# Substitutions in an antibody Fv directed at an McjB-like protein

The target was a Hyphomicrobiales protein containing a microcin J25-processing protein McjB C-terminal domain. Its site consisted mostly of loops and strands, with a mix of charged and hydrophobic side chains.

Target sequence: MQEFLEALAEIKAEFSAEPPMTDDELVEFATEFRDDLLGGQESKLMCAAVCWPLASYLRFCGVECKCVESDLGSVNHVWIKLADGRALDPNADQFNSEAKRWPAVYLGRRVELHI

Starting Fv: VH: QVQLQQSGAELARPGASVKLSCKASGYTFTEYAISWVKQRTGQGLEWIGENYPGYSTTYHNEKFRGKATLTADKSSSTAYVQLSSLTSEDSAVYFCARLSDDYYYDYWGQGTLVTVSA VL: DVLMTQTPLSLPVSLGDQASISCRSSQSLLTRFGKNLLEWYLQKPGQSPKLLIYKASKRASGVPDRFSGSGSGTDFTLKISRVEAEDLGVYYCFQFSELPDTFGGGTKLEIK

Folding the sequences together gives this model.
Amino acid sequence: MQEFLEALAEIKAEFSAEPPMTDDELVEFATEFRDDLLGGQESKLMCAAVCWPLASYLRFCGVECKCVESDLGSVNHVWIKLADGRALDPNADQFNSEAKRWPAVYLGRRVELHI
Amino acid sequence: QVQLQQSGAELARPGASVKLSCKASGYTFTEYAISWVKQRTGQGLEWIGENYPGYSTTYHNEKFRGKATLTADKSSSTAYVQLSSLTSEDSAVYFCARLSDDYYYDYWGQGTLVTVSA
Amino acid sequence: DVLMTQTPLSLPVSLGDQASISCRSSQSLLTRFGKNLLEWYLQKPGQSPKLLIYKASKRASGVPDRFSGSGSGTDFTLKISRVEAEDLGVYYCFQFSELPDTFGGGTKLEIK
């Protein structure tokens, strides 16, 4: 039917031409996801537990990404690499210190947490 | 084989604009950032900025704010730098380079010479 | 901006000599996790730059072991144990610790 074919074309065009979520939408969704999973408390030592299910859900929504692990010496840090190579890190605030404050969810070029 | 093929030399007058291209092949274009680097004749390298084609996100050197605009066209796997309000100081070779997963430039274009002459 | 100062500006050598090139940054490039956000590139005459060393000391694929990088924080050194004709060109250090990313001024390795 004409309406059905138009809906399929719209879905296909959305997934093939544009990213399914904007940067703001990615940050909002990741924030809600991590808060629901953590129960509103500390993200320390929980980076894999947040990143694996978050990355799976993002992929289900058409966001191409994967979990990556960085060896930071005393800790291995898990974060999400977007298809464009940027970092989506829903546990960046676990590295807060007096010298540096991180957002709860970091989206941007790779920084010291991801190298 | 990863290749970055840049457009040919440009000769422009002061006050004009030029748009340089960098066509990527041999990899998935949206998966890597493209950076642009300026080199004036007989001088060193200067970082202009980088563009993430998958999300059209740009990080740039403020020195080039208003001078250089970085864009990309996903359908043609081509990155662009547009140089506006040209002066003789814009005469240079312009390189594009791909940012690797290990955060270094693993592939470079051959460079495009821009000459600004009255 | 992070200022990257290379010395010397020109380094004349004989083939087979050891060469040493210095790069100093105006701010530490060492992360609190022990990684130095510094790279070395070689630009041979008429060519595009090519990566030699990343994270201050790691050789890129295909780079001969006569190239070695060392240093940490603000002071970095590139050494070539036995210079060959293919090593001639201009060497640049590069930092990406803070925006804007910046190159050093370059060191030209040339025959005496």

All structures and effects on binding came from computation, with none measured. Antibody residues are marked heavy or light and numbered sequentially along each chain. Each mutant was built on and compared with the reference, the best design up to that point.

## Heavy CDR-H2 and CDR-H1

Heavy Y52K replaced a tyrosine that lay against target D84 and R86. Predicted binding was much weaker, and the mutant could not be placed reliably on the target. Losing the ring and bringing a positive charge near target R86 may both have contributed.

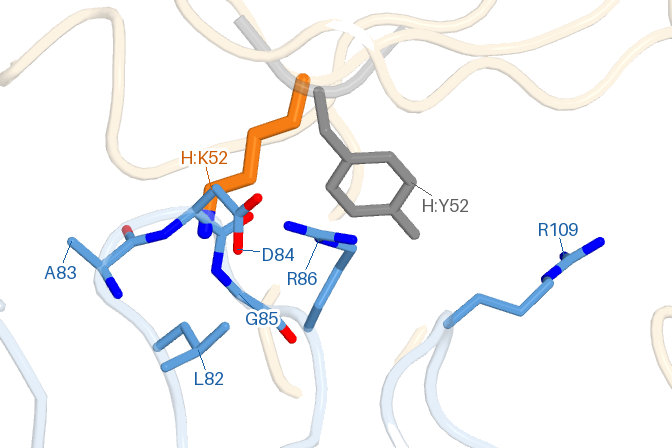
Heavy Y52K laid onto the earlier design's pose near target D84, R86 and R109, with the old side chain gray, the new one orange and target residues blue. The close-ups each come from a single predicted structure, whose polar contacts are dashed; only those that persist from model to model count as bonds in the text.

Heavy Y55D was combined with heavy Y59L. The first tyrosine had touched target L26, D84 and R86, while the second rested on target R109 and hydrogen-bonded to its backbone. This mutant was expected to be a far weaker binder. No dependable model of the complex emerged, and the effects of the two substitutions could not be separated.

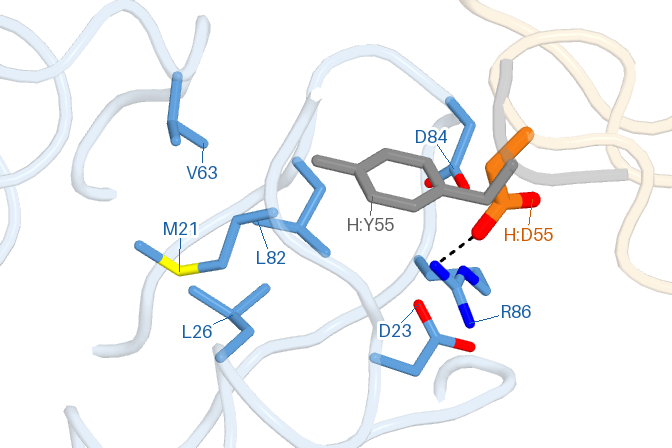
Heavy Y55D beside target L26, D84 and R86.

Heavy T30Y enlarged a CDR-H1 residue that only grazed target A83 and D84. Predicted binding was essentially unchanged, so the starting Fv remained the reference. The tyrosine contacted target A83 and E64 and hydrogen-bonded to the latter, suggesting that added contact at this edge was worth little.

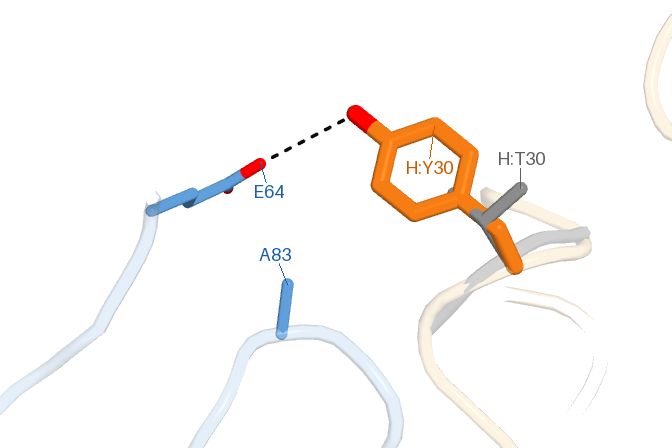
Heavy T30Y with target E64 and A83.

Heavy Y55S removed the ring that met target L26, D84 and R86. Predicted binding was stronger, and the mutant became the reference. Serine still touched target D84 and gained a hydrogen bond to R86, while heavy Y52 exchanged its contact with target D84 for one with R109. A small, neutral hydroxyl probably fitted this charged pair better than a bulky ring.

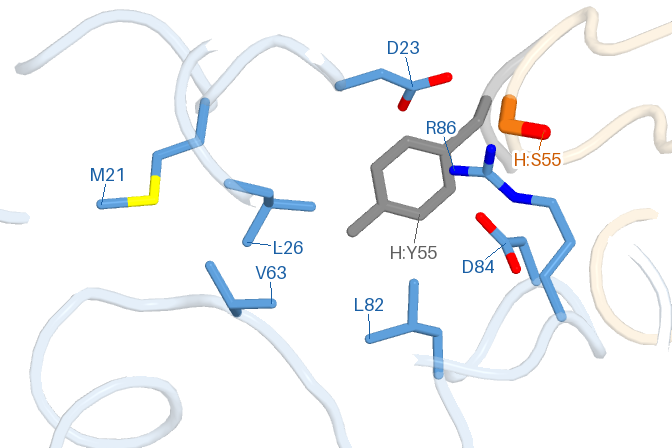
Heavy Y55S near target L26, D84 and R86.

Heavy S55K then replaced that serine, with its contact to target D84 and bond to R86. The result was expected to be a weaker binder. Lysine touched both residues and bonded to the backbone of target M21, but the R86 bond was gone. That loss, along with a like charge beside the arginine, was a plausible cause.

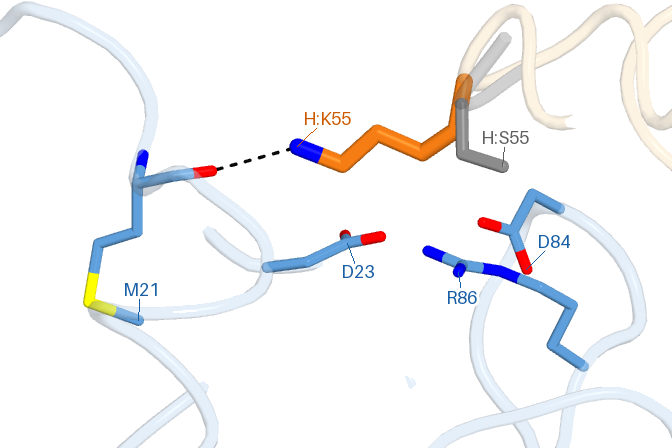
Heavy S55K among target M21, D84 and R86.

## Heavy CDR-H2 and light CDR-L1

Heavy Y59R was paired with light L37F. The tyrosine had lain along target G108 and R109, bonding to the R109 backbone, and the leucine had brushed target E112 and I115. Predicted binding became much weaker, with no trustworthy placement of the antibody. Repulsion from target R109 or crowding by the phenylalanine could have been responsible.

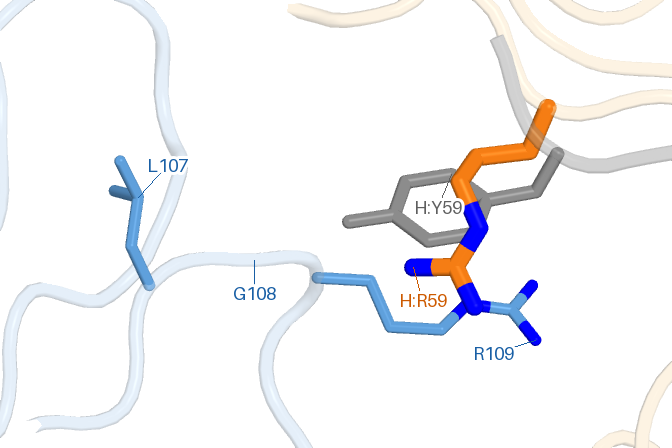
Heavy Y59R next to target L107, G108 and R109.

Heavy T57P and light T31R changed two threonines: the heavy one hydrogen-bonded to target R86, and the light one touched target E112. Together they gave weaker predicted binding. Both new residues kept those neighbors, but neither heavy P57 nor heavy S55 bonded to target R86. A new salt bridge between heavy D101 and target R110 apparently did not compensate.

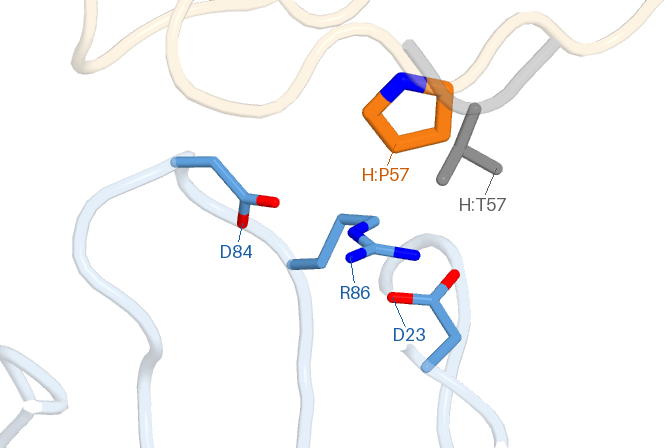
Heavy T57P with target D23, D84 and R86.

Light T31H changed only the threonine lying against target E112. This mutant was expected to be a much weaker binder. Histidine touched target L72 as well as E112, but light F33 lost target L113, and light K35 lost its bond to the target I115 backbone. The larger residue may have disturbed the loop, although contacts were also gained elsewhere and the size of the drop remained unexplained.

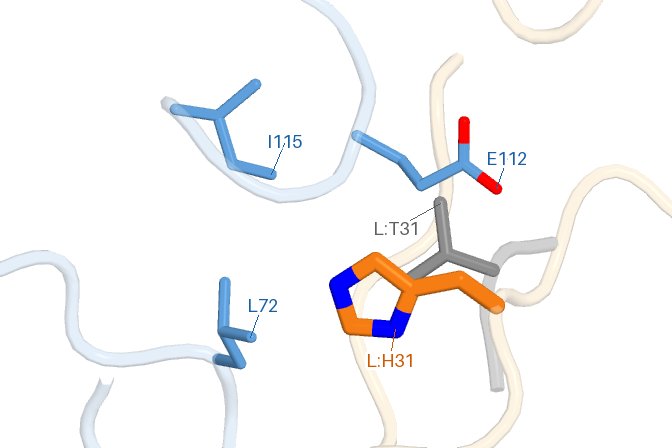
Light T31H beside target L72, E112 and I115.

## Light CDR-L3 and CDR-L1

Light F96P and light S97I altered adjacent CDR-L3 residues. The phenylalanine had rested on target I115, whereas the serine had no persistent partner. Predicted binding was stronger, and both substitutions entered the reference. The proline backbone hydrogen-bonded to target R109, and the isoleucine only skimmed target R109 and I115. In CDR-L1, light F33 gained a backbone bond with target S74 and contact with V75, while light K35 moved from target I115 to L72. The pair may have let both loops settle more favorably, but neither substitution was tested alone.

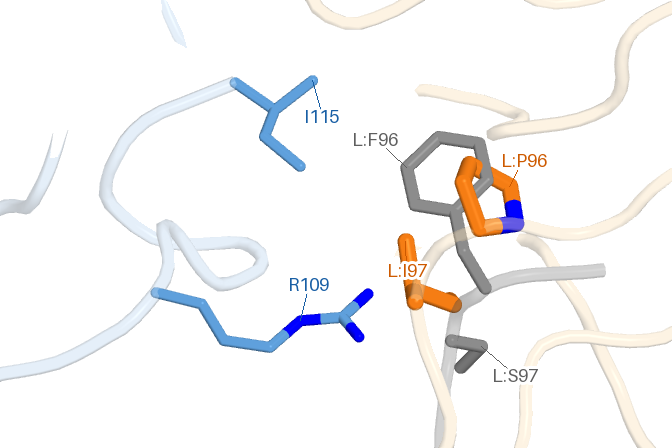
Light F96P and S97I near target R109 and I115.

Light R32Q replaced an arginine that leaned on target F95 and bonded to its backbone. The mutant was expected to be a stronger binder and was carried forward as the reference. Glutamine gave up the packing but kept that hydrogen bond, and its own backbone bonded to target E112. Removing a positive charge near target K100 may also have helped.

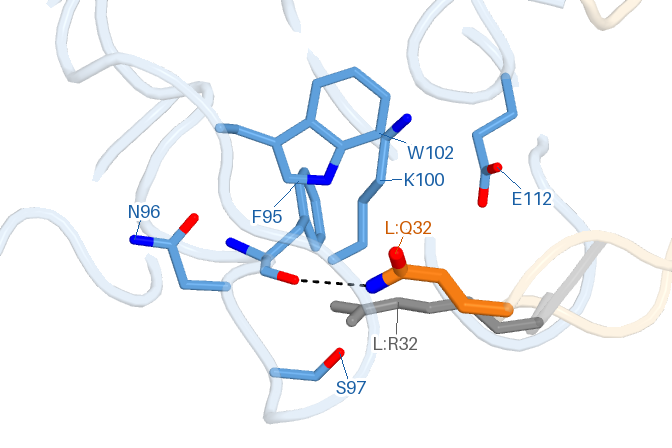
Light R32Q among target F95, K100, W102 and E112.

## Around target R86 and R109

Heavy Y52F was made together with light P96T. The tyrosine had contacted target G85, R86 and R109, and the proline backbone had bonded to target R109. Predicted binding stayed about the same, and neither substitution was kept. Phenylalanine preserved the ring's contacts, threonine had no stable partner, and heavy S100 gained a backbone bond to target R110. The tyrosine hydroxyl seemed dispensable, though opposing effects could have cancelled.

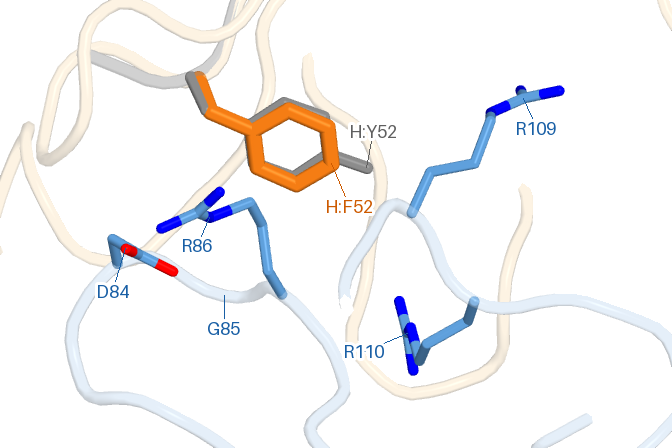
Heavy Y52F with target G85, R86 and R109.

Heavy Y52R exchanged the same ring, seated on target G85, R86 and R109, for a charged side chain. Weaker binding was predicted. Arginine bonded to the backbone of target D84 and G85, while heavy S55 and T57 both lost their bonds to target R86. Taken with the lysine and phenylalanine mutants, this suggested that an uncharged ring suited the neighboring target arginines better than a cation.

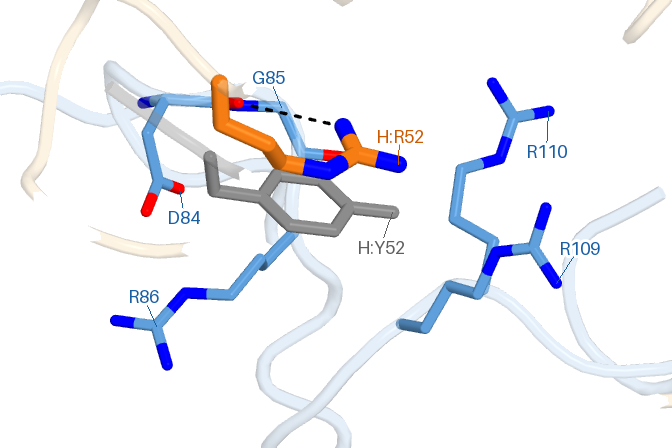
Heavy Y52R beside target D84, G85, R86 and R109.

Heavy T57Y and light L99E replaced a threonine bonded to target R86 and a leucine resting on target R109. The double mutant was expected to be a weaker binder. Tyrosine hydrogen-bonded to target D23, and glutamate formed a salt bridge with target R109. However, heavy positions 55 and 57 no longer bonded to target R86, nor light P96 to target R109, so the new interactions may have displaced more useful ones.

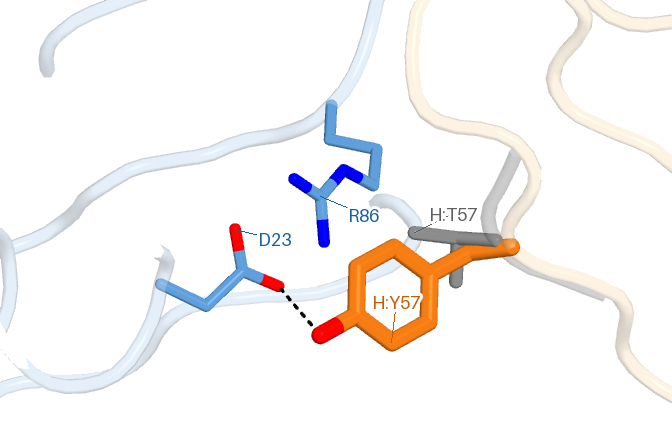
Heavy T57Y next to target D23 and R86.

Heavy S55Y restored the original tyrosine where serine touched target D84 and bonded to R86. Predicted binding was weaker, and serine was retained. The ring lay on target P19 and D84, and neither it nor heavy T57 bonded to target R86. This supported the inference that a small residue left room for those hydrogen bonds.

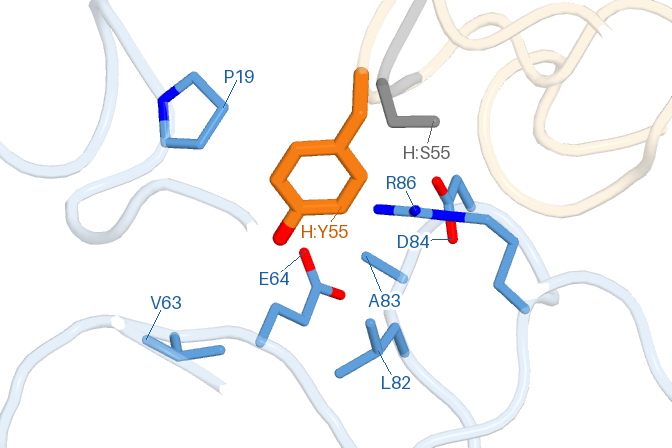
Heavy S55Y near target P19, D84 and R86.

## The interface as a whole

The best design carried heavy Y55S with light R32Q, F96P and S97I, and was expected to be a much stronger binder than the starting Fv.

Final Fv: VH: QVQLQQSGAELARPGASVKLSCKASGYTFTEYAISWVKQRTGQGLEWIGENYPGSSTTYHNEKFRGKATLTADKSSSTAYVQLSSLTSEDSAVYFCARLSDDYYYDYWGQGTLVTVSA VL: DVLMTQTPLSLPVSLGDQASISCRSSQSLLTQFGKNLLEWYLQKPGQSPKLLIYKASKRASGVPDRFSGSGSGTDFTLKISRVEAEDLGVYYCFQPIELPDTFGGGTKLEIK

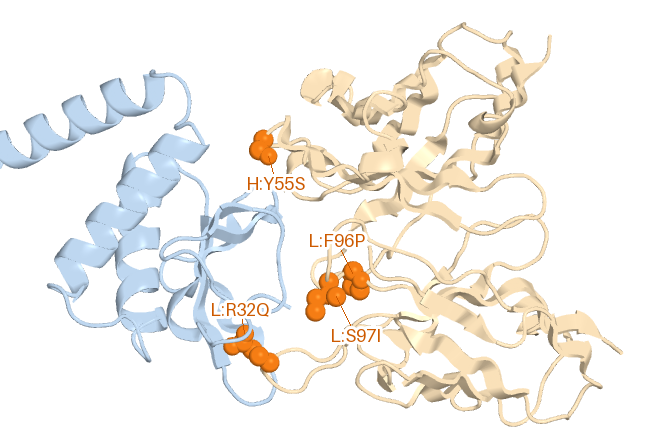
The whole final complex, with the target pale blue, the antibody pale orange and side chains that differ from the start as orange spheres.

In the modelled complex, target R109 was a hub. It formed salt bridges with heavy E50 and light D101, hydrogen-bonded with heavy Y59, heavy Y103 and the light P96 backbone, and touched light L99. Heavy D101 paired with target K81, and light F33 lay among hydrophobic target residues L72, V75, F95 and L113. The acidic antibody residues, heavy Y103 and light F33 were never varied, so their importance rested on contacts alone.

Around target R86, the predictions favored an aromatic ring at heavy 52 and small hydroxyl side chains at heavy 55 and, less certainly, heavy 57. They also favored compact threonine at light 31, neutral glutamine at light 32, and proline with isoleucine at light 96 and 97, although threonine at light 96 was tolerated alongside heavy Y52F. Tyrosine at heavy 59 appeared worth keeping, on evidence from double mutants only. The predictions disfavored positive charge at heavy 52 or 55, bulk at heavy 55 or light 31, and new contacts made at the expense of hydrogen bonds to target R86.